Nanobody design against ferredoxin-thioredoxin reductase

The target was the catalytic chain of ferredoxin-thioredoxin reductase from Viridiplantae, possibly a single domain of it: MRKFSEQYARKSGTYFCVDKGVTSVVIKGLADHKDSLGAPLCPCRHYDDKSAEAGQGFWNCPCVPMRERKECHCMLFLTPENDFAGRDQTITLDEIRETTANM

The starting nanobody, numbered sequentially like the target, was: QLQLQESGPGLVKPSETLSLTCTVSGGIIRIPLIYWGWIRQPPGKGLEWIGHIDHREITEYNPSLENRVTISVDTSKNQFSLKLSSVTAADTAVYYCARILHLPSIGYYYDYRGQGTLVTVSS

Modelled complex:
Amino acid sequence: MRKFSEQYARKSGTYFCVDKGVTSVVIKGLADHKDSLGAPLCPCRHYDDKSAEAGQGFWNCPCVPMRERKECHCMLFLTPENDFAGRDQTITLDEIRETTANM
Amino acid sequence: QLQLQESGPGLVKPSETLSLTCTVSGGIIRIPLIYWGWIRQPPGKGLEWIGHIDHREITEYNPSLENRVTISVDTSKNQFSLKLSSVTAADTAVYYCARILHLPSIGYYYDYRGQGTLVTVSS
């Protein structure tokens, strides 16, 4: 999910959060859903039936709200005008491991 | 780098209110997905979640404590606080403030924690 997120940030003209802990945890959550559900279902919502939502695809990253309105509820893809947008469209494996290892 | 530091009295008399403050440096307190919480560890026991507060100032408390607990935030000072009323010796513990990320479909992640402060309830 890391490479996909970097590619989509560039494509959509969006940036990762100023807080790389948010970016790291969300990327890990997307990867966990891809492994368990077969699709990168948004980890930042409650679902009554995750398998059904993953099959429908509305909330699979990049979700319909993100593709249509650049609205990311995970704070993963932020427009430059967003107060929480950082300056990076990249994040390394080491940055993700370092942030999640402190948990 | 984000840092959390607990402050407050180390000794509290029974029936009084325990009051602690957590100062957040190196980060913004009002980021969505981030919760600010309090946990404690009584001597010789495991960690106990007390409660947390989100960016909208919505609180959630441990049901066993909810009638005595208040968590609040002061964004102008970049601080959040704990008040626990009507304390007894059972409330003696090391108290930690923490930053929590919540992914509703996955779980909670505690990515930063203060060093802890011992609060003793004694006459």

All structures and binding effects described here were predicted by computation, and none was measured.

The first candidate carried Y108R in the binder's CDR3, where Y108 had no stable contact with the target. The edit was computed to be neutral, and the starting design remained the parent sequence. Arginine found no partner either, which probably explains the indifference.

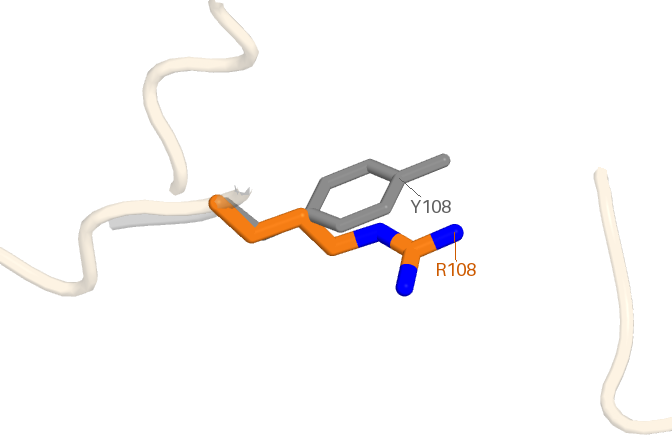
Y108R, with the old side chain gray and the new one orange; target residues, blue in close-ups, are too distant to appear here. These views use one predicted model apiece and draw its polar contacts as dashes; the description keeps to bonds found in a majority of the models.

The next candidate combined S105P and D111T in CDR3. Binder S105 hydrogen-bonded to target H33 and the backbone of P43, used its own backbone to bond with P43, R45 and K50, and lay against P43 and Y47. Binder D111 only grazed target G21 and N102. The pair was computed to be strongly unfavorable, and no reliable bound structure emerged. Proline lacks both a hydroxyl and a backbone NH, so it may have dismantled that network, although the edits were not separated here.

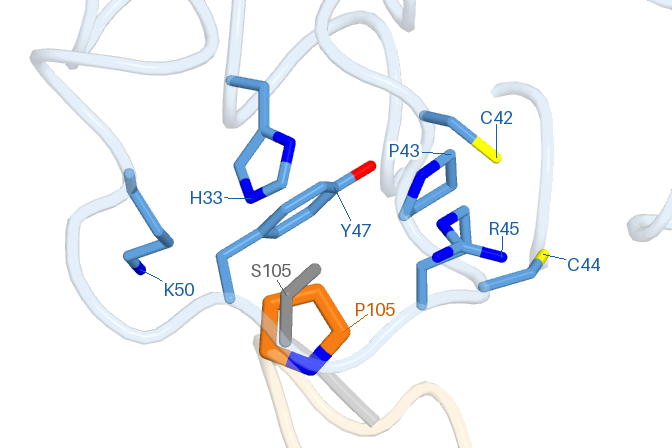
S105P beside target H33, P43, R45, Y47 and K50.

L103W and S105E changed the same serine along with binder L103, which rested on target V25 and P43. This candidate was also computed to be strongly unfavorable. It could not be placed on the target with confidence, perhaps because one or both larger side chains did not fit.

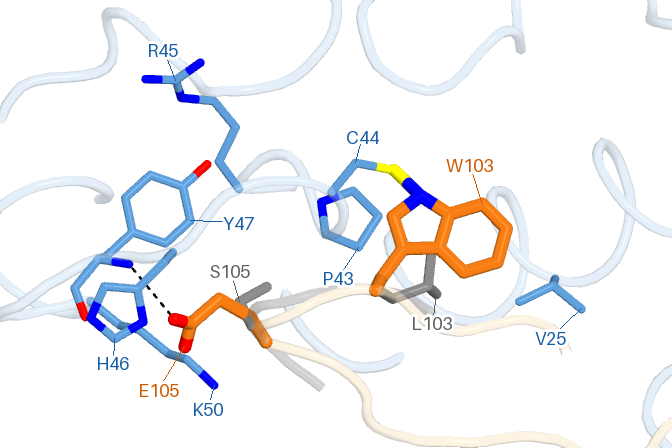
L103W and S105E with target V25, P43, R45 and Y47.

L101I altered a CDR3 leucine that sat on the target's helical V22 and V25. It was computed to be favorable and entered the parent sequence. Isoleucine touched the same valines, while binder P104 lost contact with target H46. The contacts did not explain the gain, though branching nearer the backbone may suit this nonpolar surface.

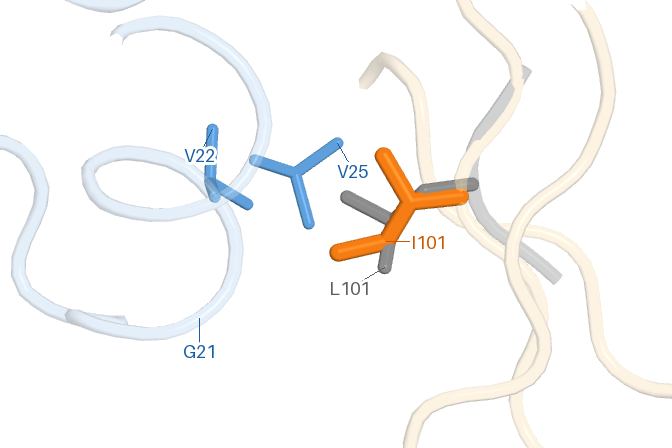
L101I against target G21, V22 and V25.

L103F put an aromatic ring in place of the leucine on target V25 and P43. The effect was computed to be strongly unfavorable. No dependable complex was predicted, suggesting that this spot accommodated leucine more readily than a broad, rigid ring.

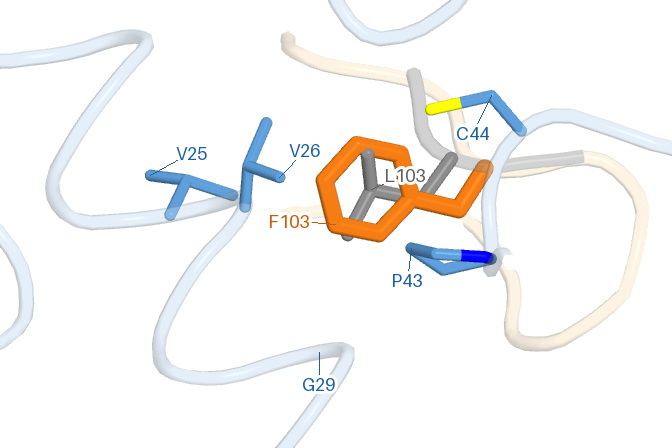
L103F among target V25, V26, G29, P43 and C44.

D111T was then tried alone, replacing an aspartate that brushed target G21, T99, N102 and M103. Computed to be favorable, it was carried forward. Threonine settled against target T99, where an uncharged side chain with a methyl group was probably easier to bury. This also pointed to proline as the problem in the earlier pair.

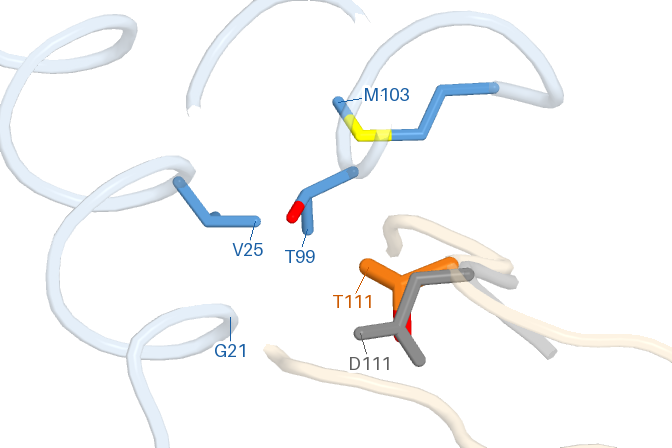
D111T near target G21, V25, T99 and M103.

In CDR1, L33F replaced a leucine touching the target's loop residues C74 and M75. The edit was computed to be unfavorable. Phenylalanine kept both partners and added target C44 and H73, so the wider contact may have come at the cost of crowding.

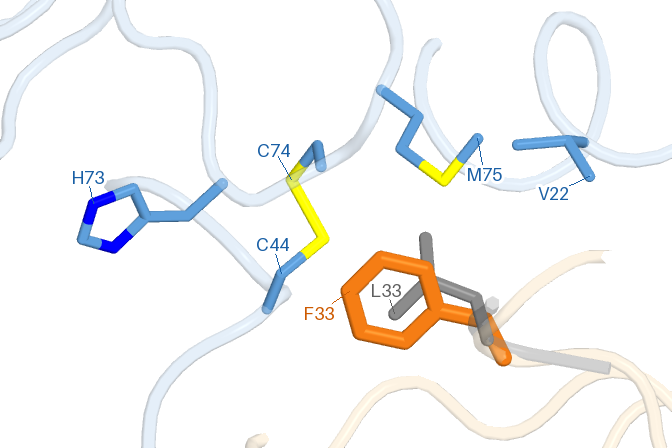
L33F with target C44, H73, C74 and M75.

L103M and S105H exchanged the leucine on target V25 and P43 and the serine bonded to target H33 and the loop around P43. Together they were computed to be strongly unfavorable. Methionine additionally reached target V26 and C44. Histidine lay against target H46, Y47 and K50 and bonded to the Y47 backbone, but reproduced none of serine's hydrogen bonds, and binder I106 lost target H33. Those losses plausibly outweighed the new packing, though neither edit was isolated.

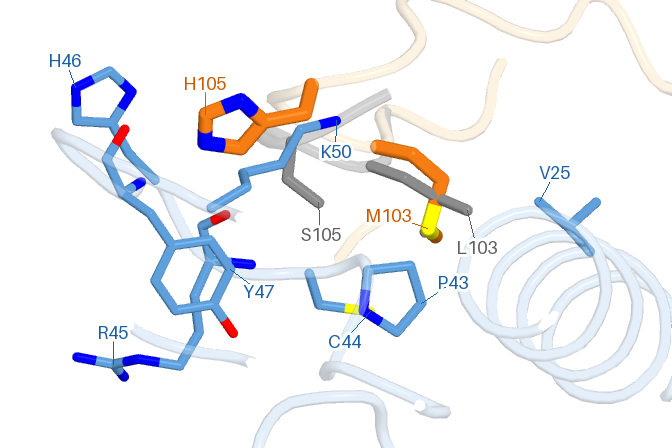
L103M and S105H alongside target V25, P43, H46, Y47 and K50.

R99V removed the CDR3 arginine that formed a salt bridge with target D19. This was computed to be strongly unfavorable. Valine made no lasting target contact, and although binder I31 gained target M75, that apparently could not replace the charge pair.

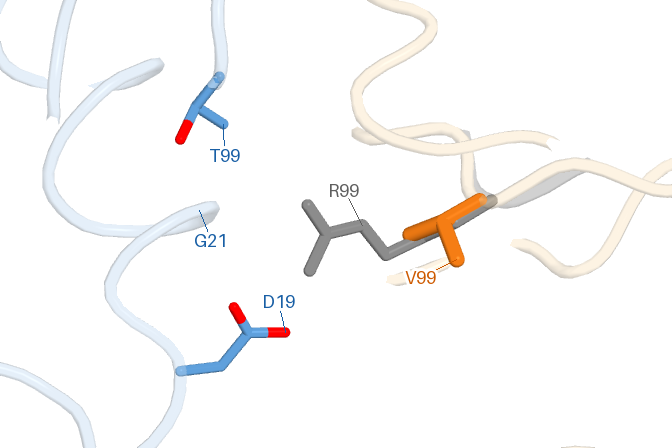
R99V near target D19, G21 and T99.

Another candidate paired R30G in CDR1 with I106L in CDR3. Binder R30 had only skimmed target F84, while I106 leaned on target G29, H33 and P43. The combination was computed to be favorable, and both edits joined the parent sequence. Glycine still skimmed F84, leucine kept G29 and H33 but not P43, and binder I31 gained target C17. A more flexible CDR1 or a better fit on the target helix could have helped, but neither edit could be credited alone.

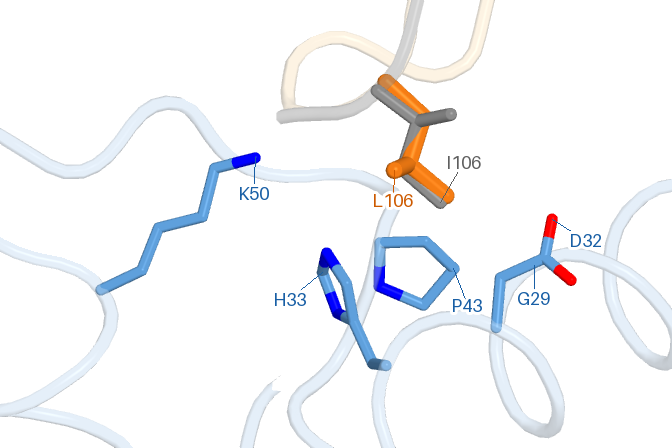
I106L beside target G29, H33 and P43.

L33F returned together with I58T in CDR2. Binder L33 still touched target C74 and M75, whereas I58 had no persistent partner. The candidate was computed to be strongly unfavorable. The ring again added target C44 and H73, threonine made no stable contact, and binder S105 lost its backbone bond to target R45, possibly because the ring shifted the neighboring interface.

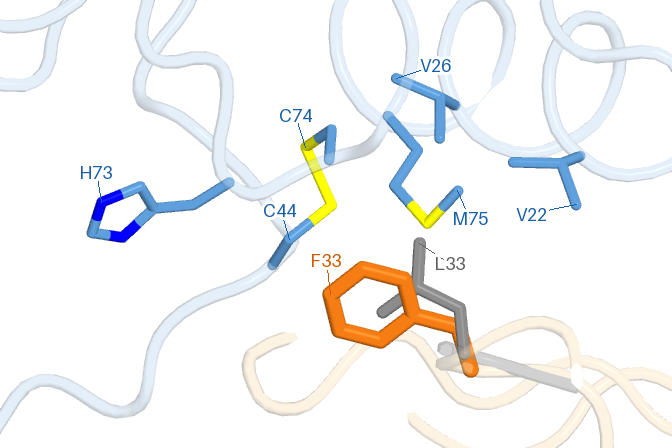
L33F among target V22, C44, H73, C74 and M75.

L33F alone then replaced the leucine on target C74 and M75 in the same parent sequence. It too was computed to be strongly unfavorable. Phenylalanine touched target H73, C74 and M75. The penalty therefore did not require I58T and probably reflected a poor fit of the ring.

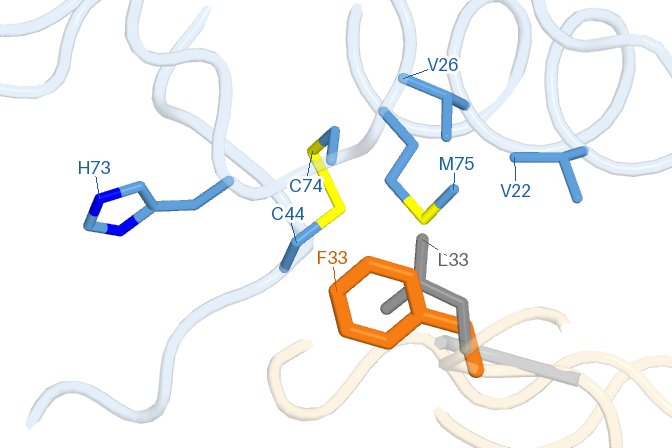
L33F facing target H73, C74 and M75.

I101L restored the original leucine where isoleucine now contacted target G21, V22 and V25. The reversal was computed to be unfavorable. Leucine held the valines but missed G21, supporting the idea that isoleucine's shape matched this helix better.

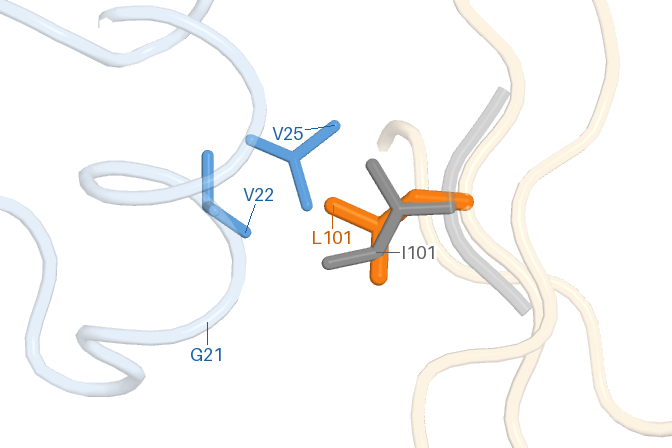
I101L against target G21, V22 and V25.

L106Y enlarged the side chain lying on target G29 and H33, a change computed to be unfavorable. Tyrosine kept those contacts, reached target P43, and hydrogen-bonded to the side chain and backbone of H33. Binder S105 gained a bond to the target R45 backbone but lost its H33 bond and its contact with target Y47. Tyrosine may thus have competed with its neighbor for the histidine.

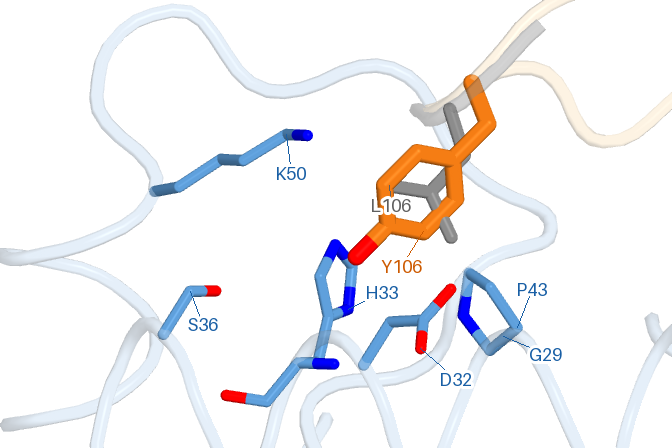
L106Y with target G29, H33 and P43.

R99S put a small polar residue in place of the arginine paired with target D19. The result was computed to be unfavorable. Serine had no stable partner, and binder I101 lost target G21, while binder I31, P104 and T111 gained target M75, H46 and G21, respectively. As with valine, the missing salt bridge was the likely cost.

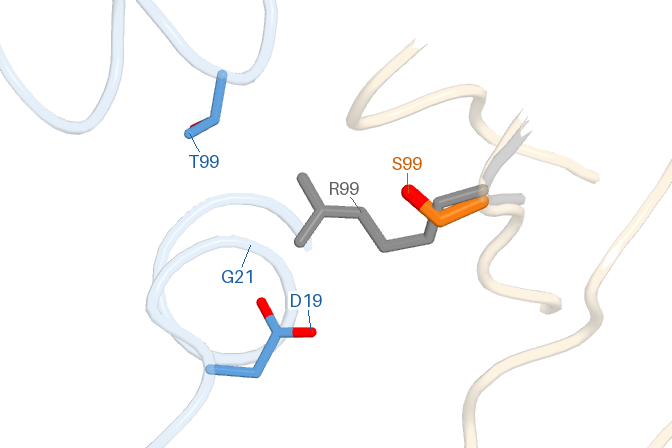
R99S near target D19, G21 and T99.

I101L and L103Y replaced the isoleucine on target G21, V22 and V25 and the leucine on target V25 and P43. This pairing was computed to be strongly unfavorable. Leucine again missed G21, and tyrosine added target V26 and C44. Binder P104 gained target H46, while binder I31 lost target C17. Because I101L alone had cost less, the bulky tyrosine probably added to the penalty.

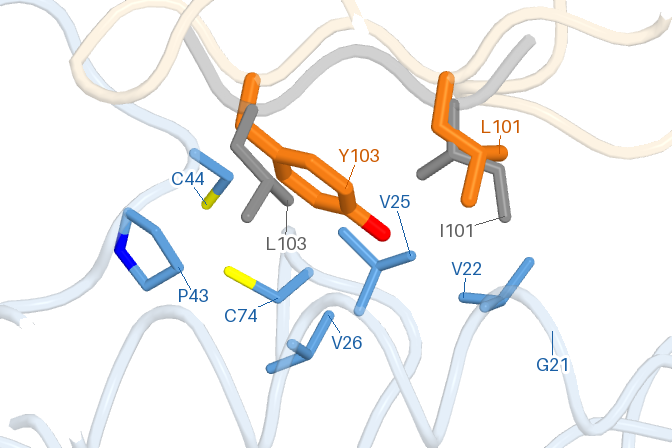
I101L and L103Y among target G21, V22, V25, V26, P43 and C44.

The best design carried R30G, L101I, I106L and D111T. It had a confidently predicted interface and was computed to be far more favorable than the start: QLQLQESGPGLVKPSETLSLTCTVSGGIIGIPLIYWGWIRQPPGKGLEWIGHIDHREITEYNPSLENRVTISVDTSKNQFSLKLSSVTAADTAVYYCARIIHLPSLGYYYTYRGQGTLVTVSS

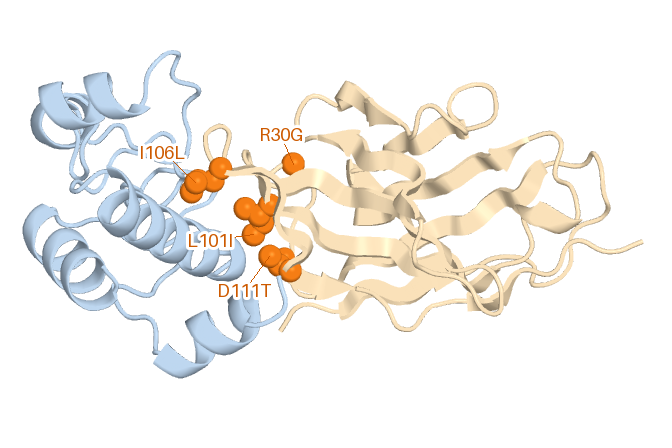
The whole final complex, with the target pale blue, the binder pale orange and the side chains changed from the start as orange spheres.

Overall, the predictions favored a binder with aliphatic side chains on the target's helical surface and two polar anchors. One anchor was binder R99, whose positive charge met target D19. The other was the small S105, bonded to target H33 and the loop around P43, although it was only ever replaced alongside another edit. For packing, the predictions preferred binder I101 on target G21, V22 and V25, binder L103 on target V25 and P43, and an uncharged T111 on target T99 and M103. Binder L106, on target G29 and H33, was favored in combination with G30.

In CDR1, leucine at 33 suited target C74 and M75. Binder I31, P32, I34, P104 and Y109 also lined the interface but were never varied. The predictions argued against aromatic rings at binder positions 33, 103 and 106, against removing the salt bridge, and against disturbing the serine's hydrogen bonds, even when a replacement touched more of the target.